# Changes to a minibinder against a plant UDP-glycosyltransferase domain

Target, a UDP-glycosyltransferases domain-containing protein from Mesangiospermae (possibly one domain of it): MVSHVVCIPYPAQGHINPMLKLAKLLNFKGGFHVTFVNTEFNHKRLLKARGPNSLNGLPSFRFETIPDGLPESDVDATQDIPSLCESTRKTCLPHFKNLLSKLNNAIDTPPVTCIVSDGAMTFTLDAAQELGIPEVLFWTTSACGFMCYMQHHQLIEKGLIPLKGL

Starting minibinder, 83 residues: DDDDDDDVLYHFLLFFNLKSRKAYDIFASLMVKILSSDDDDDDIRILGINVIPLDGGKVVVSLVIRDNDDDDDDDDDDDDDDD

The two are predicted to dock like this:
Amino acid sequence: MVSHVVCIPYPAQGHINPMLKLAKLLNFKGGFHVTFVNTEFNHKRLLKARGPNSLNGLPSFRFETIPDGLPESDVDATQDIPSLCESTRKTCLPHFKNLLSKLNNAIDTPPVTCIVSDGAMTFTLDAAQELGIPEVLFWTTSACGFMCYMQHHQLIEKGLIPLKGL
Amino acid sequence: DDDDDDDVLYHFLLFFNLKSRKAYDIFASLMVKILSSDDDDDDIRILGINVIPLDGGKVVVSLVIRDNDDDDDDDDDDDDDDD
């Protein structure tokens, strides 16, 4: 039975591309069905950068979107990061749950079996819990500072993450 | 040194909570496929993998990958040529 992984990045520069590379790895090497979930704003921006047919996907790799809750703006505009962070935390969960329901009702995809989420997108944990599926948290090494007060001090103690300037 | 001048390296941390059997099954499937896939022709090549146990039944997978495909940096470039 083929597993279906939903991948959702934090919707800011430097987070989208790494998650997309992970999604590609999961699809091509892992053989998973993958749905990559971006915001509508960032999806349009990616299409502008890569071309209008670049995000058509494959039978096993689907691009989907959710709104970020910010007022509509030009794709060339810079989104304010504090406003984006607040809006995603406040508004995205219902849209994400609706998308997951749509995917689970689709005839052409297997049921969603796992969510891979940026660790900053904490509303996704509520969706995973409601569906009874596991969630895998994703961080780049640039996010190590946020992990200090969580349980990642063991990584530091074992010398697996640099603690420069300790 | 032409053989490594355009490679992009990514370092990912993946956190699994292995108290769930469903999470363990996803973790195991990923590890089996990654470790058994020794394909030098892939656009994405795994350079390193570490599996680090944490307290509370959690596991961190540290992945270092090389991607020869540089197709996704342009959406965040400012086109500052408006001047």
């Amino acid at each position: 039975m083929v597993s279906h992984v939903v991948c959702i990045p934090y919707p800011a520069q430097g987070h989208i591309n790494p998650m997309l590379k992970l999604a590609k790895l999961l699809n091509f090497k892992g053989g998973f069905h993958v749905t990559f979930v971006n915001t509508e704003f960032n999806h349009k921006r990616l299409l502008k950068a890569r071309g209008p047919n670049s995000l058509n996907g494959l039978p096993s790799f689907r691009f989907e979107t959710i709104p970020d809750g910010l007022p509509e703006s030009d794709v060339d505009a810079t989104q304010d990061i504090p406003s984006l962070c607040e809006s995603t935390r406040k508004t995205c969960l219902p849209h994400f749950k609706n998308l997951l329901s749509k995917l689970n009702n689709a005839i052409d995809t297997p049921p969603v079996t796992c969510i891979v989420s940026d660790g900053a997108m904490t509303f996704t944990l509520d969706a995973a819990q409601e569906l009874g599926i596991p969630e895998v948290l994703f961080w780049t090494t640039s996010a190590c500072g946020f992990m200090c007060y969580m349980q990642h001090h063991q990584l530091i103690e074992k010398g697996l993450i640099p603690l420069k300037g300790l | 040194d032409d053989d490594d001048d355009d490679d992009v390296l990514y370092h990912f941390l993946l956190f699994f909570n292995l108290k769930s059997r469903k999470a363990y099954d996803i973790f195991a499937s990923l590890m089996v496929k990654i470790l058994s896939s020794d394909d030098d022709d892939d656009d994405i090549r795994i350079l390193g993998i570490n599996v680090i146990p944490l307290d509370g039944g959690k596991v961190v997978v540290s992945l270092v990958i090389r991607d020869n495909d540089d197709d996704d940096d342009d959406d965040d470039d400012d086109d500052d040529d408006d001047d």

The site comprised a target strand, V136 to W139, and a neighbouring helix bearing P18, K21, L22, L25 and L26. The binder's first strand paired with the target strand through backbone hydrogen bonds, while its helix lay against target P134, C114 and L26. All structures and binding outcomes here were computed, and none was measured in an assay. Each design was compared with its parent, the best design up to that point.

Design 1. L30M, K33R and D74E left the binder's predicted hold on the target far tighter. In the binder's helix, L30 had rested on target L26, whereas M30 also reached V5, F32 and V136. The longer, flexible methionine plausibly filled this hydrophobic patch better, though the binder shifted and no change was tested alone. Binder R33 lay against target G31 instead of hydrogen bonding to G30, and E74, in the binder's acidic tail, found no lasting partner. This design became the parent.

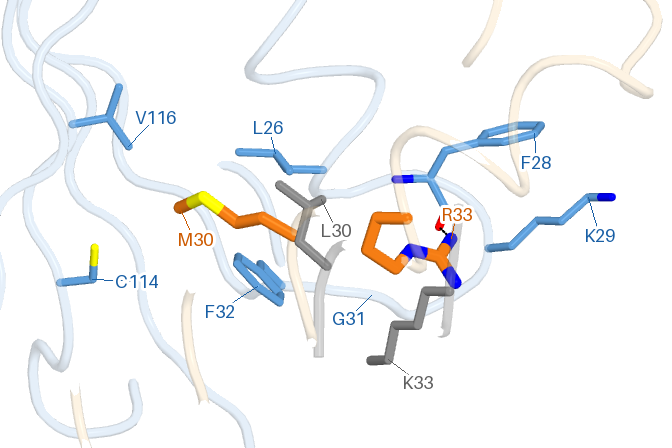
L30M and K33R near target L26, G31 and F32, with old side chains gray, new ones orange and target residues blue. Each close-up shows one of several predicted models, with close polar atoms joined by dashes; the text follows the consensus of the predictions, so the two can differ.

Design 2. The changes were L13F, F15I and S37T, and the computed outcome was an improvement. Both strand positions kept their backbone hydrogen bonds. Binder F13 gained packing against target W139, A143 and F146, and binder I15 added W139 and F146 to its contact with L137. In a binder loop, T37 settled against target L25, which serine had only grazed. Together they probably buried more nonpolar surface, and all three were carried into the new parent.

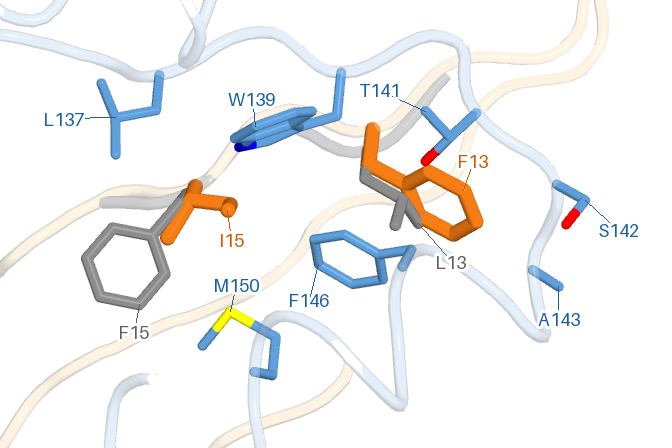
L13F and F15I beside target L137, W139, A143 and F146.

Design 3. The model suggested that I15F, D41A and E74V left affinity about where it was. Binder F15 exchanged target W139 and F146 for L160 and P162, perhaps an even trade of hydrophobic contacts. The loop changes removed salt bridges to target K29 and R50 at no evident net cost. The parent was kept.

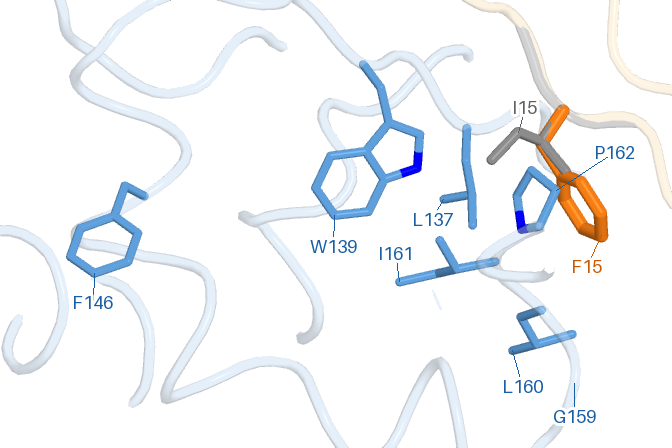
I15F among target L137, W139, F146, L160 and P162.

Design 4. M30H, D41N and D72N left the modelled hold far looser. Binder H30 touched target G30 and F32 but gave up V5, L26 and V136, and the binder shifted. A polar ring probably suited that hydrophobic patch poorly. The asparagines also forfeited salt bridges to target K29 and R50, so histidine may not have been the only cause.

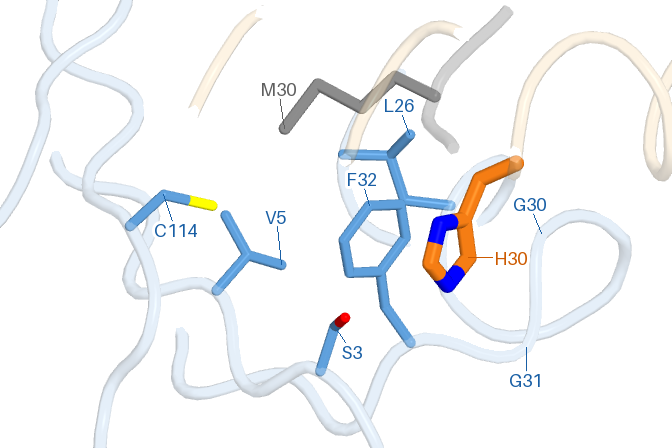
M30H near target V5, L26, G30 and F32.

Design 5. With H11Q, F16I and D79N, the predicted outcome was a decline. Binder positions 11 and 79 were at most marginal to the interface, before and after. I16 still met target V136, but the binder moved and its I15 lost packing against target L137. The smaller, branched residue at 16 may have seated the strand less well.

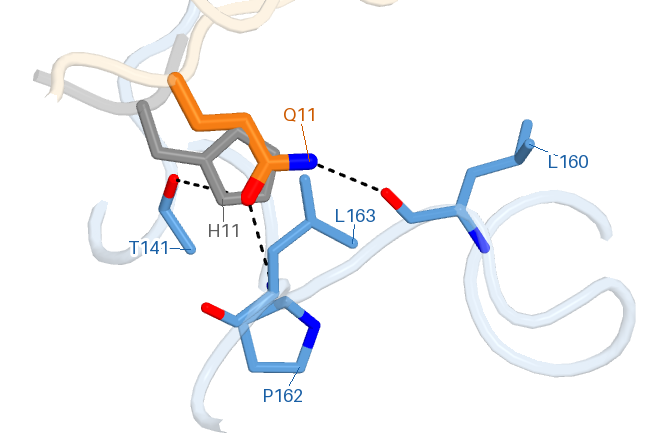
H11Q near target T141, P162 and L163.

Design 6. According to the model, I46L, D69I and E74I left affinity roughly unchanged. Position 46, in the binder's second strand, lost only a glancing contact with target L25. The tail isoleucines gave up salt bridges to target K21 and R50, while binder L54 and D55 picked up target Q154. Either those gains compensated, or the bridges were worth little, as is common for charges exposed to water. The parent stayed.

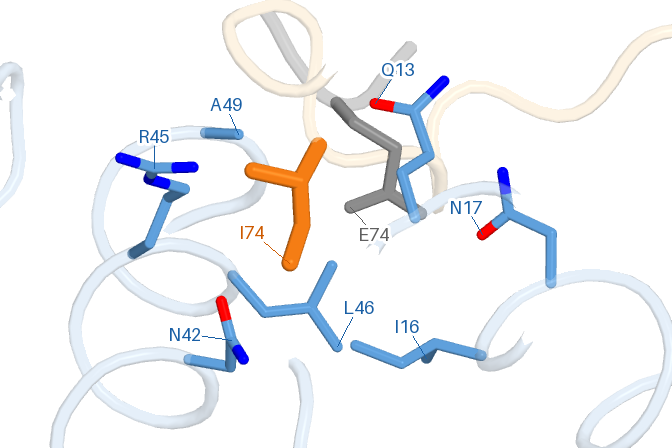
E74I with target Q13, R45, L46 and A49.

Design 7. K22R, D72E and E74P left the predicted hold much as it was. In the binder's helix, R22 stayed on target P134 without lysine's hydrogen bond to the G132 backbone. Binder E72 paired with target K24 as well as R50, while P74 lost its bridge to R50. These small exchanges seemed to cancel, and none was retained.

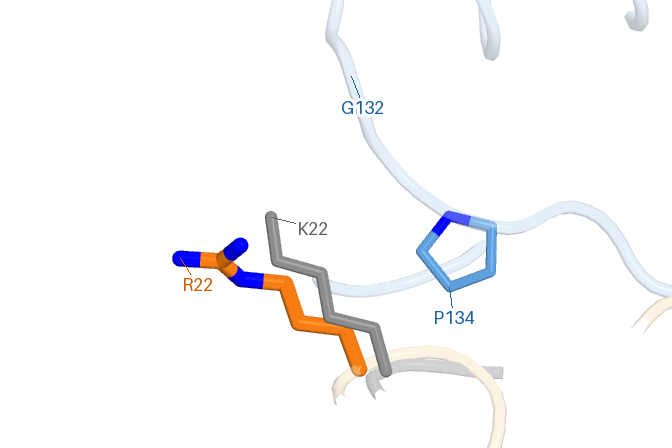
K22R beside target G132 and P134.

Design 8. The binder received L14I, I44K and D73A, and predicted binding declined steeply. The model could not place this binder reliably, so only the parent's contacts offered clues. Binder L14 had nestled among target L22, V136 and F138, and binder I44 against K21 and L25, while D73 had no regular partner. Branching near the backbone may have spoiled the fit at 14, or lysine at 44 may have been repelled by target K21.

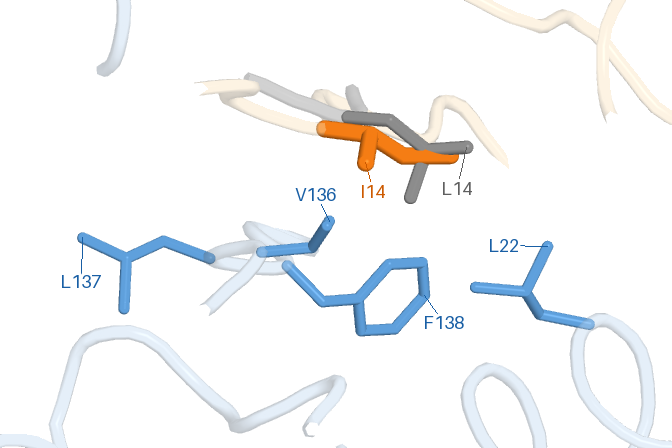
L14I with target L22, V136, L137 and F138.

Design 9. The model suggested that I15F, K58V and D75T left affinity lower than before. Binder F15 kept target L137 and W139 but lost F146, without the replacement contacts of design 3. In the binder's third strand, V58 lost lysine's faint touch on target H153, and position 75 remained free. Poorer packing at 15 was a possible cause, though the binder also shifted and shed some helix contacts.

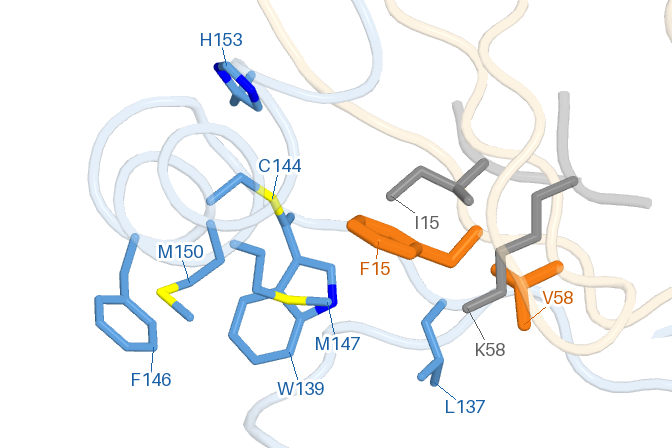
I15F and K58V near target L137, W139, F146 and H153.

Design 10. F13L, A23V and D75E loosened the computed hold. Binder L13 kept its backbone bond and met target T141 and F146, but no longer packed against W139 or A143. Binder V23 gained firmer contact with target P134, and E75 a salt bridge to target R50. These additions apparently failed to offset the smaller side chain at 13 or the accompanying shift, which took binder R33 off target L26 and F28.

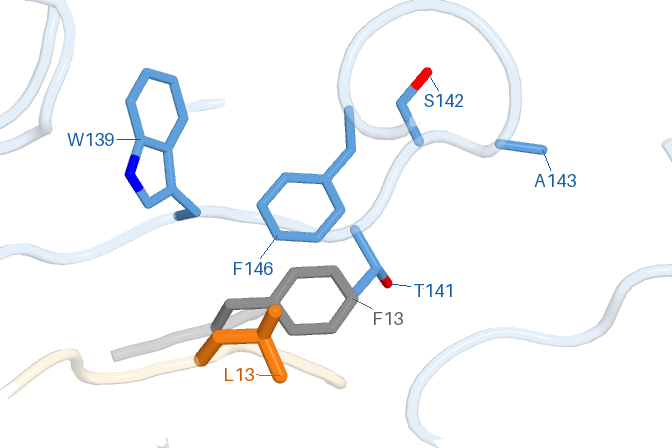
F13L beside target W139, T141, A143 and F146.

Design 11. The changes were I15L, F16W and D73I, and the predicted outcome was a large decline. Binder L15 retained target L137 but lost W139 and F146. W16 reached only target V136, as phenylalanine had, and position 73 stayed out of contact. Either the thinner packing at 15 or the extra bulk at 16 could have upset the paired strands.

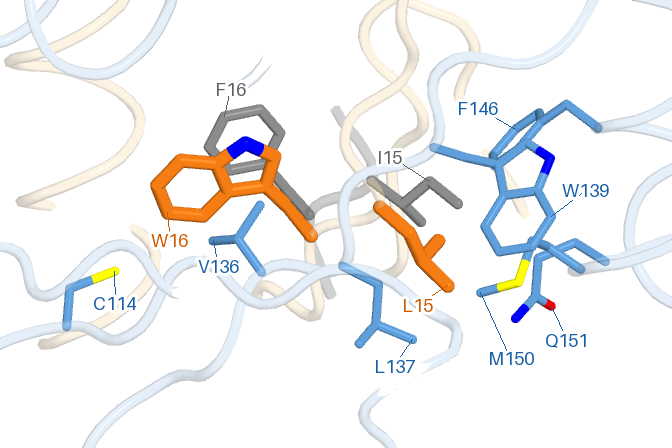
I15L and F16W near target V136, L137, W139 and F146.

Design 12. In the model, I15T, I26V and S29P left affinity far lower. The small, polar T15 kept its backbone bond but lost packing against target L137, W139 and F146, hinting that strand pairing alone was insufficient. In the binder's helix, V26 added target F32 to C114 and P134, while P29 lost F32. Proline, which lacks a backbone amide hydrogen, may also have destabilized that helix.

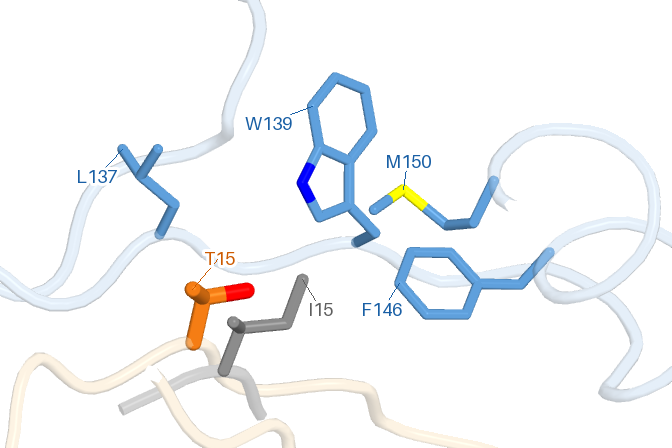
I15T with target L137, W139, F146 and M150.

Design 13. F13L, I15F and E74F left the expected hold about as it was. Both strand residues kept their backbone bonds but stopped packing against target W139 and F146, with L13 moving to target T141 and F15 reaching target L160. Binder F74 replaced the salt bridge to target R50 with packing against Q13 and L46. That may have compensated, but the result cautioned against crediting design 2 to its strand changes alone. The parent remained.

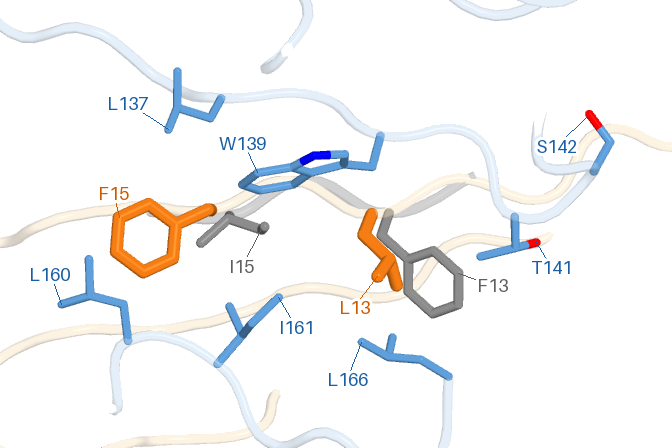
F13L and I15F near target L137, W139, T141 and L160.

Design 14. After F16W, D42E and D71E, computed binding fell sharply. Binder W16 still met target V136, E42 still met target F28, and E71 lost only fleeting contacts with target K21 and R50. These contacts did not explain the size of the drop, though binder Y10 and R33 lost partners elsewhere. Sharing F16W with design 11 made tryptophan's bulk the likeliest suspect.

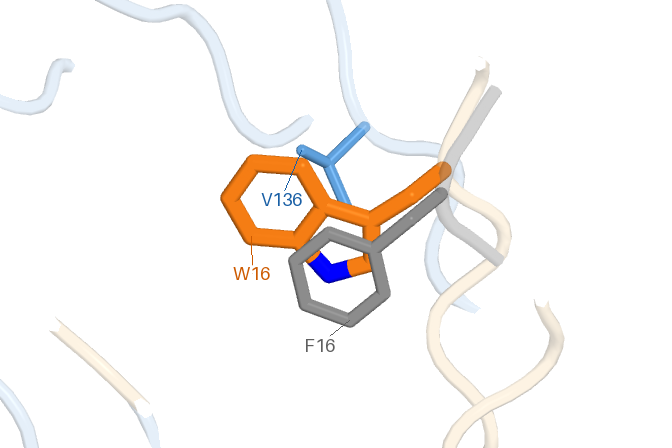
F16W beside target V136.

Design 15. The model suggested that L14W, F16G and D75E left affinity far lower, and it gave no trustworthy arrangement of the complex. Tryptophan was probably too large for the space binder L14 had filled among target L22, V136 and F138. Glycine removed the side chain that had covered target V136 and may have weakened the binder's strand. Binder D75 had no stable contact to lose.

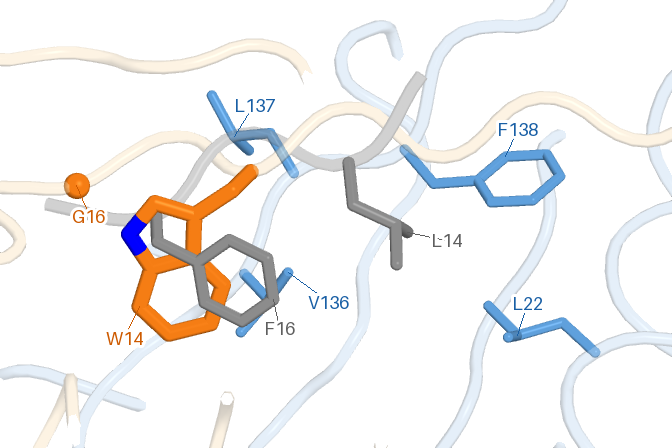
L14W and F16G, overlaid on the parent's pose, with target L22, V136 and F138.

Design 16. F12M, K22L and R33F left the predicted hold looser. Binder M12 kept target L22 and F138 and swapped T140 for P18. In the binder's helix, L22 lay against target I133 and P134, and F33 against target K29 and G30. Neither side chain could donate the hydrogen bonds that lysine had made to the target backbone at G132, or arginine at L25 and F28. Since design 7 had tolerated losing the G132 bond, the arginine's bonds may have mattered more.

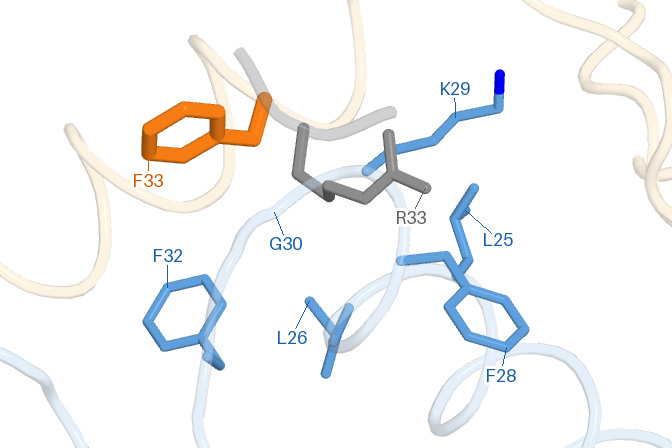
R33F near target L25, L26, F28, K29 and G30.

Design 2 was the best overall, with far better predicted binding than the start and a confidently modelled interface. It carried L13F, F15I, L30M, K33R, S37T and D74E.

Final sequence: DDDDDDDVLYHFFLIFNLKSRKAYDIFASMMVRILSTDDDDDDIRILGINVIPLDGGKVVVSLVIRDNDDDDDEDDDDDDDDD

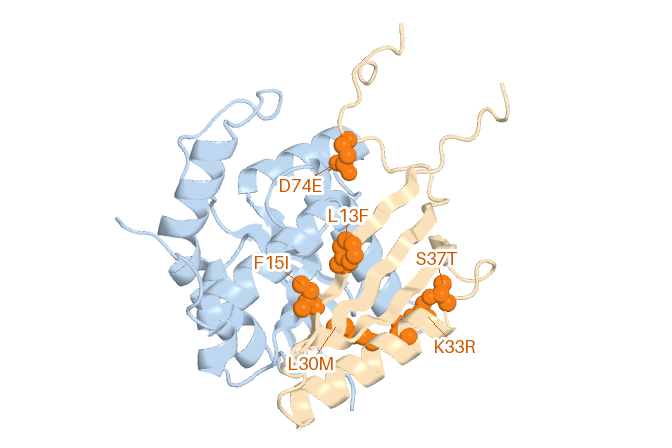
The final complex, with the target pale blue, the binder pale orange and side chains that differ from the start as orange spheres.

The predictions favored a hydrophobic binder strand whose backbone paired with target W139 and L137 at positions 13 and 15. On one face, binder Y10, F12, L14 and F16 covered target P18, L22, F138 and V136. On the other, aromatic F13 and branched I15 covered target W139 and F146, although leucine at 13 and phenylalanine at 15 were tolerated in some combinations. In the binder's helix, they favored nonpolar I26 against target C114 and P134, flexible M30 in the patch around target V5 and F32, and R33 as a hydrogen bond donor to the target backbone. Binder T37 and I44 covered target L25, while the acidic tail's salt bridges appeared largely dispensable.

The predictions disfavored designs with isoleucine or tryptophan at binder position 14, any tested replacement of F16, polar residues at 15 or 30, proline in the helix, phenylalanine at 33 or lysine at 44. Each of these came with other changes, so its individual cost remained an inference.